# Side-chain replacements in a nanobody designed against a bacterial peroxiredoxin

The target is a bacterial peroxiredoxin.

Target sequence: MILGILVNSDKHLDDIVGLVKAAKDAGHGVKMFAMDDGTLLMEEICKQVGDGAEVAYCNHSAEPRGVKDVEGATSGSQYQNAVMVHDSDKVVVF

Starting nanobody, numbered sequentially along the chain: EVQLVESGGGLVQAGGSLRLSCVASGITLDNNPMAWYRQPPGNERDWVATILDDLARAADSVKGRFTVSRDNAKNTLYLQMNSLEPEDTATYYCWDNQSQIWGQGTLVTVSS

Backbone model:
Amino acid sequence: MILGILVNSDKHLDDIVGLVKAAKDAGHGVKMFAMDDGTLLMEEICKQVGDGAEVAYCNHSAEPRGVKDVEGATSGSQYQNAVMVHDSDKVVVF
Amino acid sequence: EVQLVESGGGLVQAGGSLRLSCVASGITLDNNPMAWYRQPPGNERDWVATILDDLARAADSVKGRFTVSRDNAKNTLYLQMNSLEPEDTATYYCWDNQSQIWGQGTLVTVSS
């Protein structure tokens, strides 16, 4: 199973990381896309989840928030969001 | 109207067990991330555990001692707390991601 996670808010770091780790322990794939204030979490999410998720973020949201060059994540656009949704068996929003 | 009502808190000796309940109304639990948080006296609210359907994870500080679960027929989220320590003393809150609503909290006091 592939779990998609859309991250729109900067308020749910622990929940998001916990869910990614639960999915990895169950043998599921995780794809993540961050936009809006969710981009503020990208460095910490990538640090805590490592290779447990394929992570992308909206550059348009990230740039004004000072988020750039996040190791382990792809800087992208709504195209990456659409790919994540298409590829995922379930999508949740934070 | 969405409501979350926690119960099951109380005074317990170290090493004891409690089961907390969070009864939800106005929402369903399917495909909906929900969580337990706790606020120790004089401290900030800390994440305890998250559940989405059959996926569940507890914070490292309580891993192996606390288990989150759900009963969709009763629209209820549970937190089973075993091997309680005085450091677990806190008000425990249920949180619903979809509605962005907290419950009122239930106080757990663990004495040595």

All structures and outcomes are computed predictions, and none has been confirmed by experiment.

## 1. Leu52Asp and Leu55Met

Both replacements lie in the binder's CDR2, where Leu52 contacts target Leu3, Leu19 and Val92, and Leu55 contacts target Leu19, Ala22 and Ala23. The mutant is predicted to fall far short of the starting design, which remains the incumbent. No reliable complex emerges. Burying a carboxylate among aliphatic side chains is a plausible cause, although the methionine may contribute.

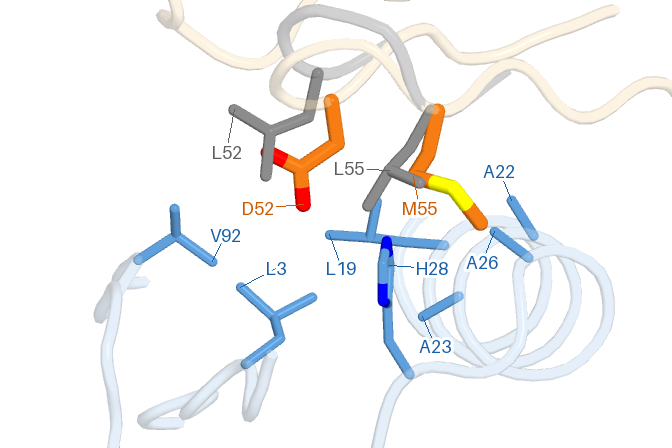
Leu52Asp and Leu55Met are laid onto the earlier pose near target Leu3, Leu19, Ala22, Ala23 and Val92, with old side chains gray, new ones orange and target residues blue. Dashes in these pictures mark polar contacts in a single prediction; a bond that most other predictions lack is treated as absent in the text.

## 2. Arg57Ala

CDR2 Arg57 lies against target Gly18 and Lys21 and forms a salt bridge with Asp25. Owing to Arg57Ala, the modelled complex strengthens, and this mutant becomes the incumbent. Alanine keeps only the Gly18 contact. Relief of repulsion from Lys21 may outweigh the lost salt bridge. Elsewhere, binder Tyr37 gains a hydrogen bond to target His12 and binder Trp95 reaches Phe94, while binder Asn31, Pro33 and Trp47 lose interactions.

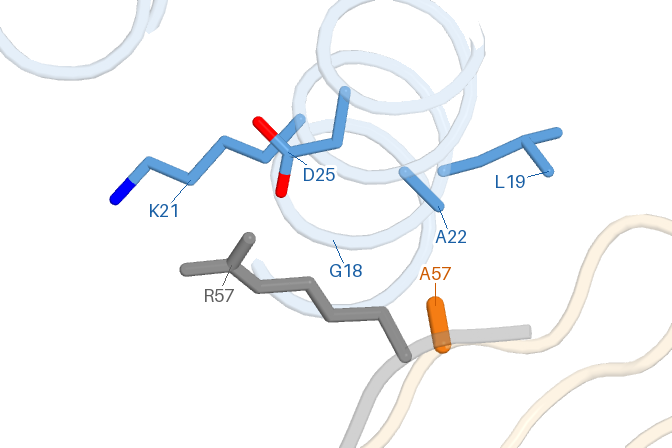
Arg57Ala is shown with target Gly18, Lys21 and Asp25.

## 3. Leu55Ile and Ala57Lys

In the incumbent, Leu55 touches target Ala23 and His28, and Ala57 touches Gly18. With both replacements in place, the binder is predicted to underperform the incumbent by a wide margin. Ile55 adds target Ala22, while Lys57 contacts Gly18, Lys21 and Ala22 and restores the Asp25 salt bridge. Returning a positive charge to the neighborhood of Lys21 may be costly despite these added contacts.

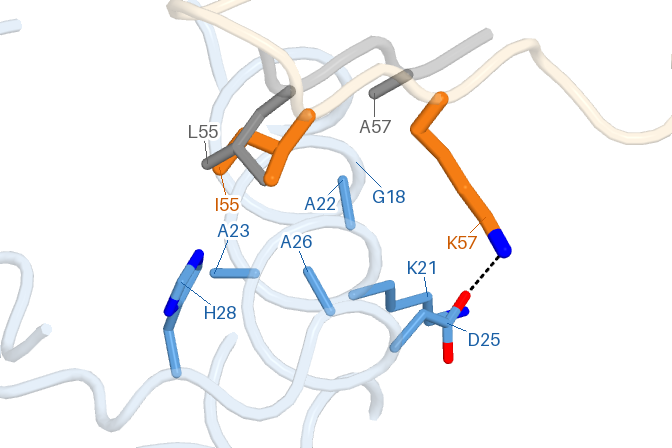
Leu55Ile and Ala57Lys are shown with target Gly18, Lys21, Ala22, Ala23, Asp25 and His28.

## 4. Leu55Asp

This replacement puts an acid in place of the leucine resting on target Ala23 and His28. It is predicted to hurt binding severely, and the incumbent stays. The mutant cannot be placed on the target with confidence. The alanine-rich helix face probably offers too little to repay the cost of stripping water from a carboxylate.

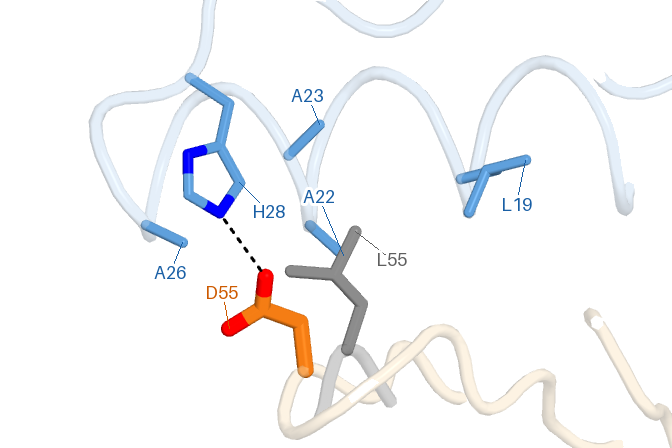
Leu55Asp is shown with target Leu19, Ala22, Ala23 and His28.

## 5. Thr50Ser and Leu52Tyr

CDR2 Thr50 hydrogen-bonds to target Asp15, and Leu52 here contacts target Leu3, Leu19 and Lys90. The binder bearing both replacements underperforms the incumbent in the prediction. Ser50 preserves the hydrogen bond. Tyr52 also bonds to Asp15 and touches Leu19 and Phe94, but leaves Leu3 and Lys90. Its hydroxyl may draw the ring away from the site leucine fills, though the loss of threonine's methyl group could also matter.

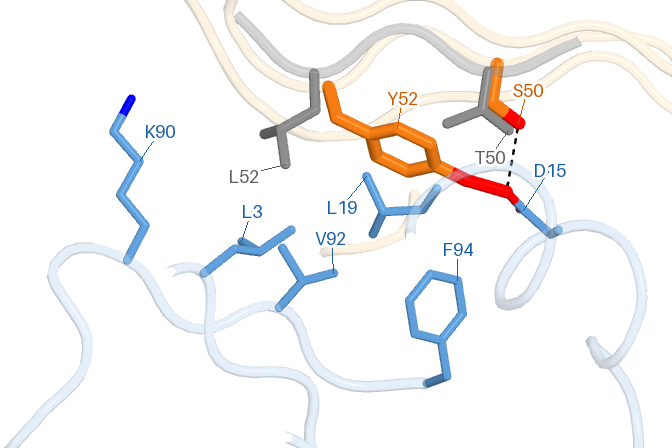
Thr50Ser and Leu52Tyr are shown with target Leu3, Asp15, Leu19, Lys90 and Phe94.

## 6. Leu55Ile

The leucine beside target Ala23 and His28 now becomes isoleucine with no accompanying replacement. The modelled complex stays about as strong as before, and the incumbent is retained. Ile55 additionally touches target Leu19 and Ala22, and binder Asp54 hydrogen-bonds to His28. Either aliphatic isomer seems to suit this surface, which points to Lys57 as the main liability in mutant 3.

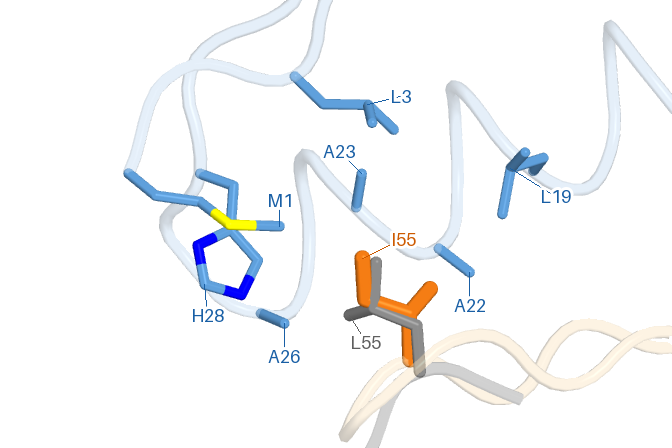
Leu55Ile is shown with target Leu19, Ala22, Ala23 and His28.

## 7. Leu55Ile and Asn97Ser

The same replacement beside target Ala23 and His28 is paired with one at CDR3 Asn97, which hydrogen-bonds to the backbone of target Val93. With both in place, the binder is predicted to outbind the incumbent, and both are carried forward. Ile55 contacts Ala22, Ala23 and His28, while Ser97 only grazes Val93. Binder Pro33 regains target Phe94, and Thr50 settles against Asp15. Since Ile55 alone is neutral, serine appears to make the difference in this background, perhaps by letting neighboring residues seat more closely.

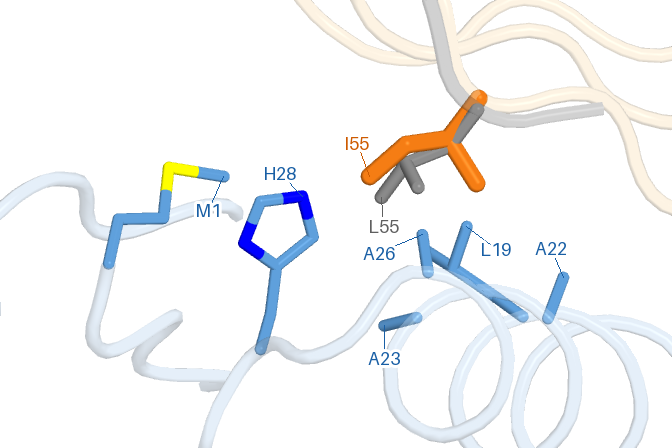
Leu55Ile is shown with target Ala22, Ala23 and His28.

## 8. Pro33Thr and Thr50Arg

CDR1 Pro33 sits on target Val92 and Phe94, and Thr50 both touches and hydrogen-bonds to Asp15. The double replacement is predicted to be very damaging to binding and is dropped. No dependable pose is found. Arginine could in principle pair with Asp15 but may be too long for the space, while threonine brings a hydroxyl to a nonpolar patch. The two effects cannot be separated.

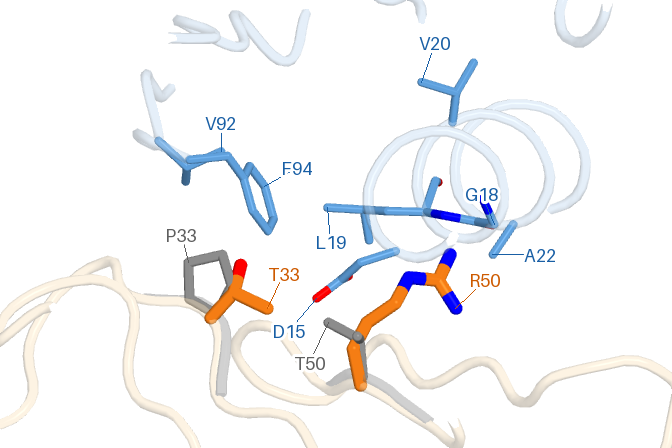
Pro33Thr and Thr50Arg are laid onto the earlier pose near target Asp15, Val92 and Phe94.

## 9. Ile55Phe and Trp95Tyr

Ile55 contacts target Ala22, Ala23 and His28, and CDR3 Trp95 spans target His12 and Phe94. The binder bearing both replacements is expected to bind less well than the incumbent. Phe55 extends to Leu19 and Ala26. Tyr95 hydrogen-bonds to His12 but no longer reaches Phe94. Binder Ser97 and Gln98 gain contacts along the target's Val92–Phe94 strand, while Pro33 loses Phe94. Losing the broad indole may be the cost, although crowding by Phe55 is also possible.

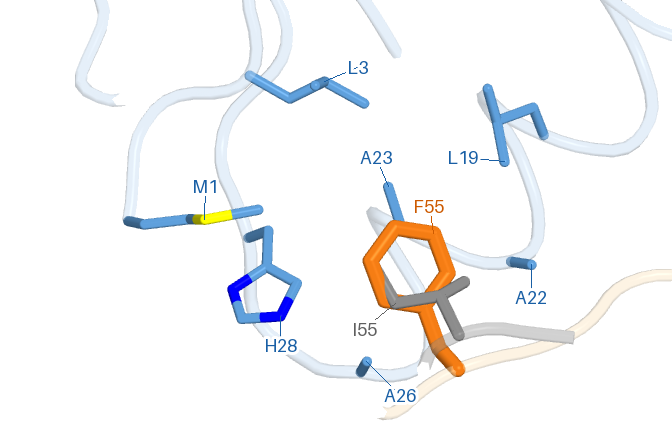
Ile55Phe is shown with target Leu19, Ala22, Ala23, Ala26 and His28.

## 10. Leu52Pro

Leu52 in the incumbent nestles among target Leu3, Leu19 and Val92. Owing to Leu52Pro, the predicted complex weakens drastically, and leucine is kept. The binding mode becomes uncertain. Proline probably cannot reach into this hydrophobic site, and its constrained backbone may distort CDR2.

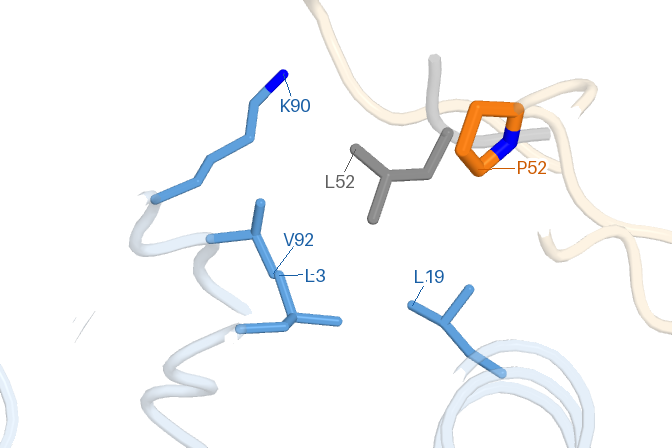
Leu52Pro is laid onto the earlier pose near target Leu3, Leu19, Lys90 and Val92.

## 11. Asn32Val

CDR1 Asn32 makes only glancing contact with target Val91 and Val92. With valine in place, the modelled binder appears to underperform the incumbent. Val32 has no persistent target contact. Binder Asn31 gains a hydrogen bond to target Lys90, and Thr50 loses its close fit against Asp15. These small changes do not clearly explain the result, and asparagine may instead help to shape the loop.

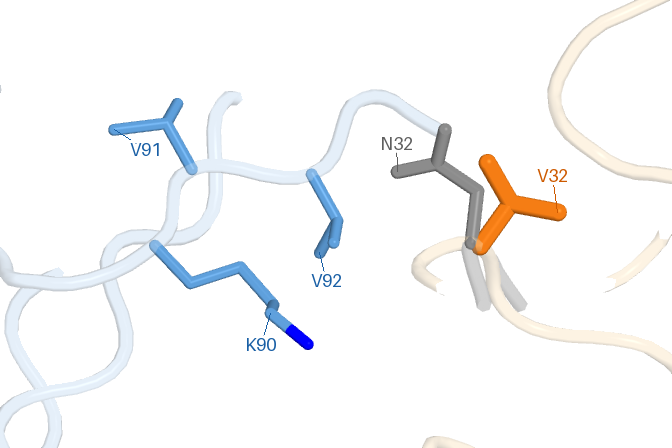
Asn32Val is shown with target Lys90, Val91 and Val92.

## 12. Leu52Phe and Ser97Tyr

Leu52 contacts target Leu3, Leu19 and Val92, whereas Ser97 merely brushes Val93. The double replacement is predicted to be roughly neutral for binding and is not adopted. The binder shifts on the target: Phe52 meets Met1, Leu3, Ala22, Ala23 and His28, and Tyr97 covers Leu19, Val92 and Phe94. Binder Pro33 moves from Val92 and Phe94 to Leu19, and Tyr37 loses its bond to His12. The new aromatic contacts seem to offset those given up.

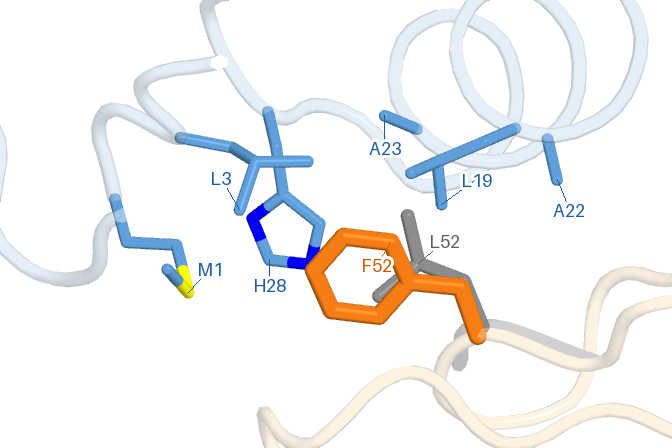
Leu52Phe is shown near target Met1, Leu3, Ala22, Ala23 and His28, with the old binder laid onto the new pose.

## 13. Pro33Phe and Ser97Ala

Pro33 rests on target Val92 and Phe94, and Ser97 lies at the edge of Val93. The binder bearing both replacements is predicted to perform far below the incumbent. It has no well-defined position on the target. A rigid phenyl ring may overfill the space that proline occupies, but removal of the serine hydroxyl could share the blame.

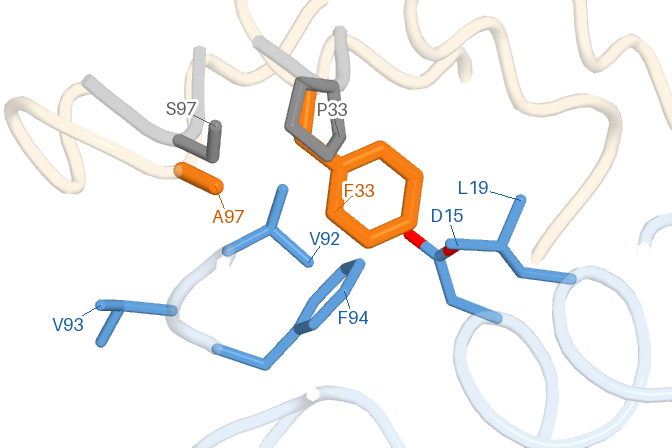
Pro33Phe and Ser97Ala are laid onto the earlier pose near target Val92, Val93 and Phe94.

## 14. Leu29Ile and Pro33Leu

Both replacements are in CDR1, where Leu29 has no lasting target contact and Pro33 touches target Val92 and Phe94. Owing to the pair, the computed complex strengthens, and the mutant becomes the incumbent. Ile29 stays off the interface. Leu33 keeps both of proline's partners and adds Leu19, which binder Leu52 relinquishes. Binder Trp47 hydrogen-bonds to target Asp15, and Ser97 to the Val93 backbone. Leucine plausibly fills the space between helix and strand better, though an indirect effect of Ile29 cannot be excluded.

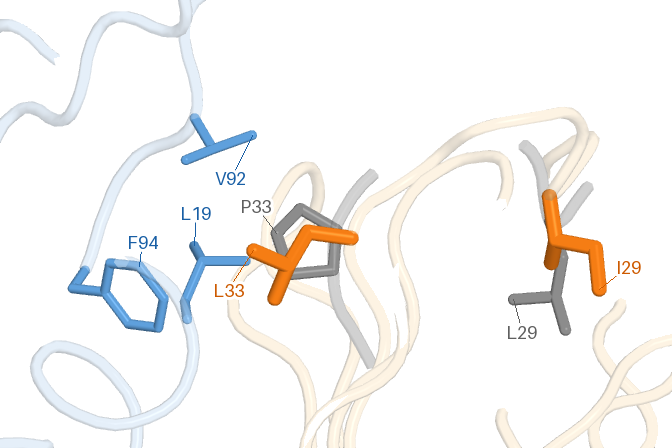
Leu29Ile and Pro33Leu are shown with target Leu19, Val92 and Phe94.

## 15. Leu52Pro and Ser97Ile

Leu52 now contacts target Leu3, Lys90 and Val92, and Ser97 hydrogen-bonds to the Val93 backbone. With both replacements in place, the binder is expected to trail the incumbent by far. No trustworthy complex is obtained. Proline may suffice to explain this, as in mutant 10, so little can be said about Ile97 beyond its lack of a hydrogen-bonding side chain.

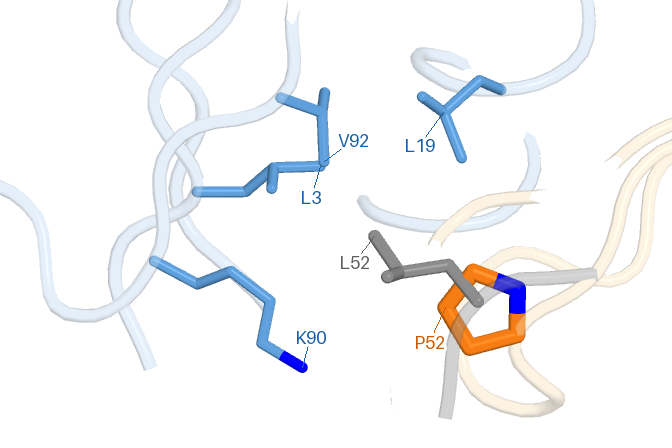
Leu52Pro is laid onto the earlier pose near target Leu3, Leu19, Lys90 and Val92.

## 16. Leu52Val and Trp95Phe

Leu52 lies against target Leu3, Lys90 and Val92, and Trp95 against His12 and Phe94. The double replacement is predicted to hurt binding greatly, and the incumbent stands. The mutant's placement is unresolved. Both new side chains are hydrophobic but smaller, so either or both may leave gaps in the interface.

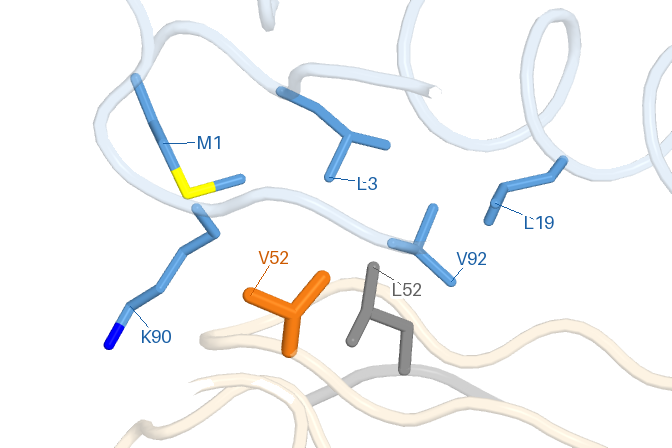
Leu52Val is shown with target Leu3, Leu19, Lys90 and Val92.

## The final design and what the target favors

Mutant 14 is the best design overall, carrying Leu29Ile, Pro33Leu, Leu55Ile, Arg57Ala and Asn97Ser. Its interface is modelled with confidence, and it is predicted to bind far better than the starting nanobody.

Final sequence: EVQLVESGGGLVQAGGSLRLSCVASGITIDNNLMAWYRQPPGNERDWVATILDDIAAAADSVKGRFTVSRDNAKNTLYLQMNSLEPEDTATYYCWDSQSQIWGQGTLVTVSS

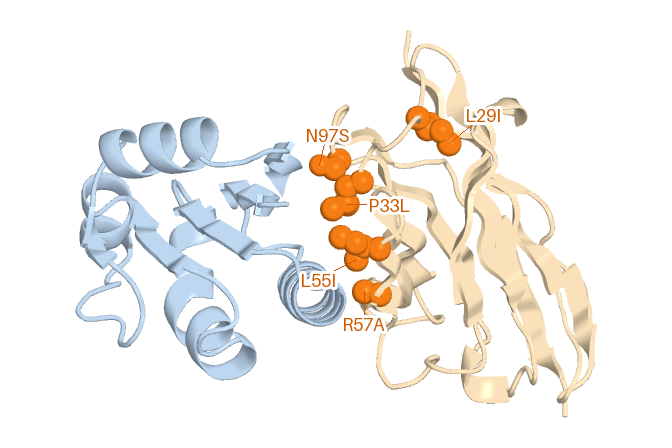
The final complex is shown with the target pale blue, the binder pale orange and side chains that differ from the start as orange spheres.

The predictions favor medium-sized aliphatic side chains over the target's hydrophobic helix and strands. Binder Leu33 covers Leu19, Val92 and Phe94, Leu52 covers Leu3 and Val92, and leucine or isoleucine at binder position 55 suits Ala23 and His28. Small residues are favored at binder position 57, where alanine faces Gly18, and at 97, where serine bonds to the Val93 backbone.

Polar and aromatic contacts surround this core. Binder Tyr37, Trp47 and Thr50 hydrogen-bond to target Asp15, Tyr37 also bonds to His12, and Trp95 bridges His12 and Phe94. Binder Asp53 forms a salt bridge with target Lys90, which Asn31 also engages, while Gln100 bonds to the Val93 backbone and Trp102 rests on His12. Of these binder residues, only Thr50 and Trp95 are varied, always alongside another replacement and never with a predicted gain.

The predictions most clearly disfavor proline at binder position 52, aspartate at 55, a long positive side chain at 57 and valine at 32. Paired replacements also argue, less firmly, against aspartate or valine at 52, threonine or phenylalanine at 33, arginine at 50 and a smaller ring at 95. Extra contacts, even a salt bridge, do not by themselves improve predicted binding to this surface.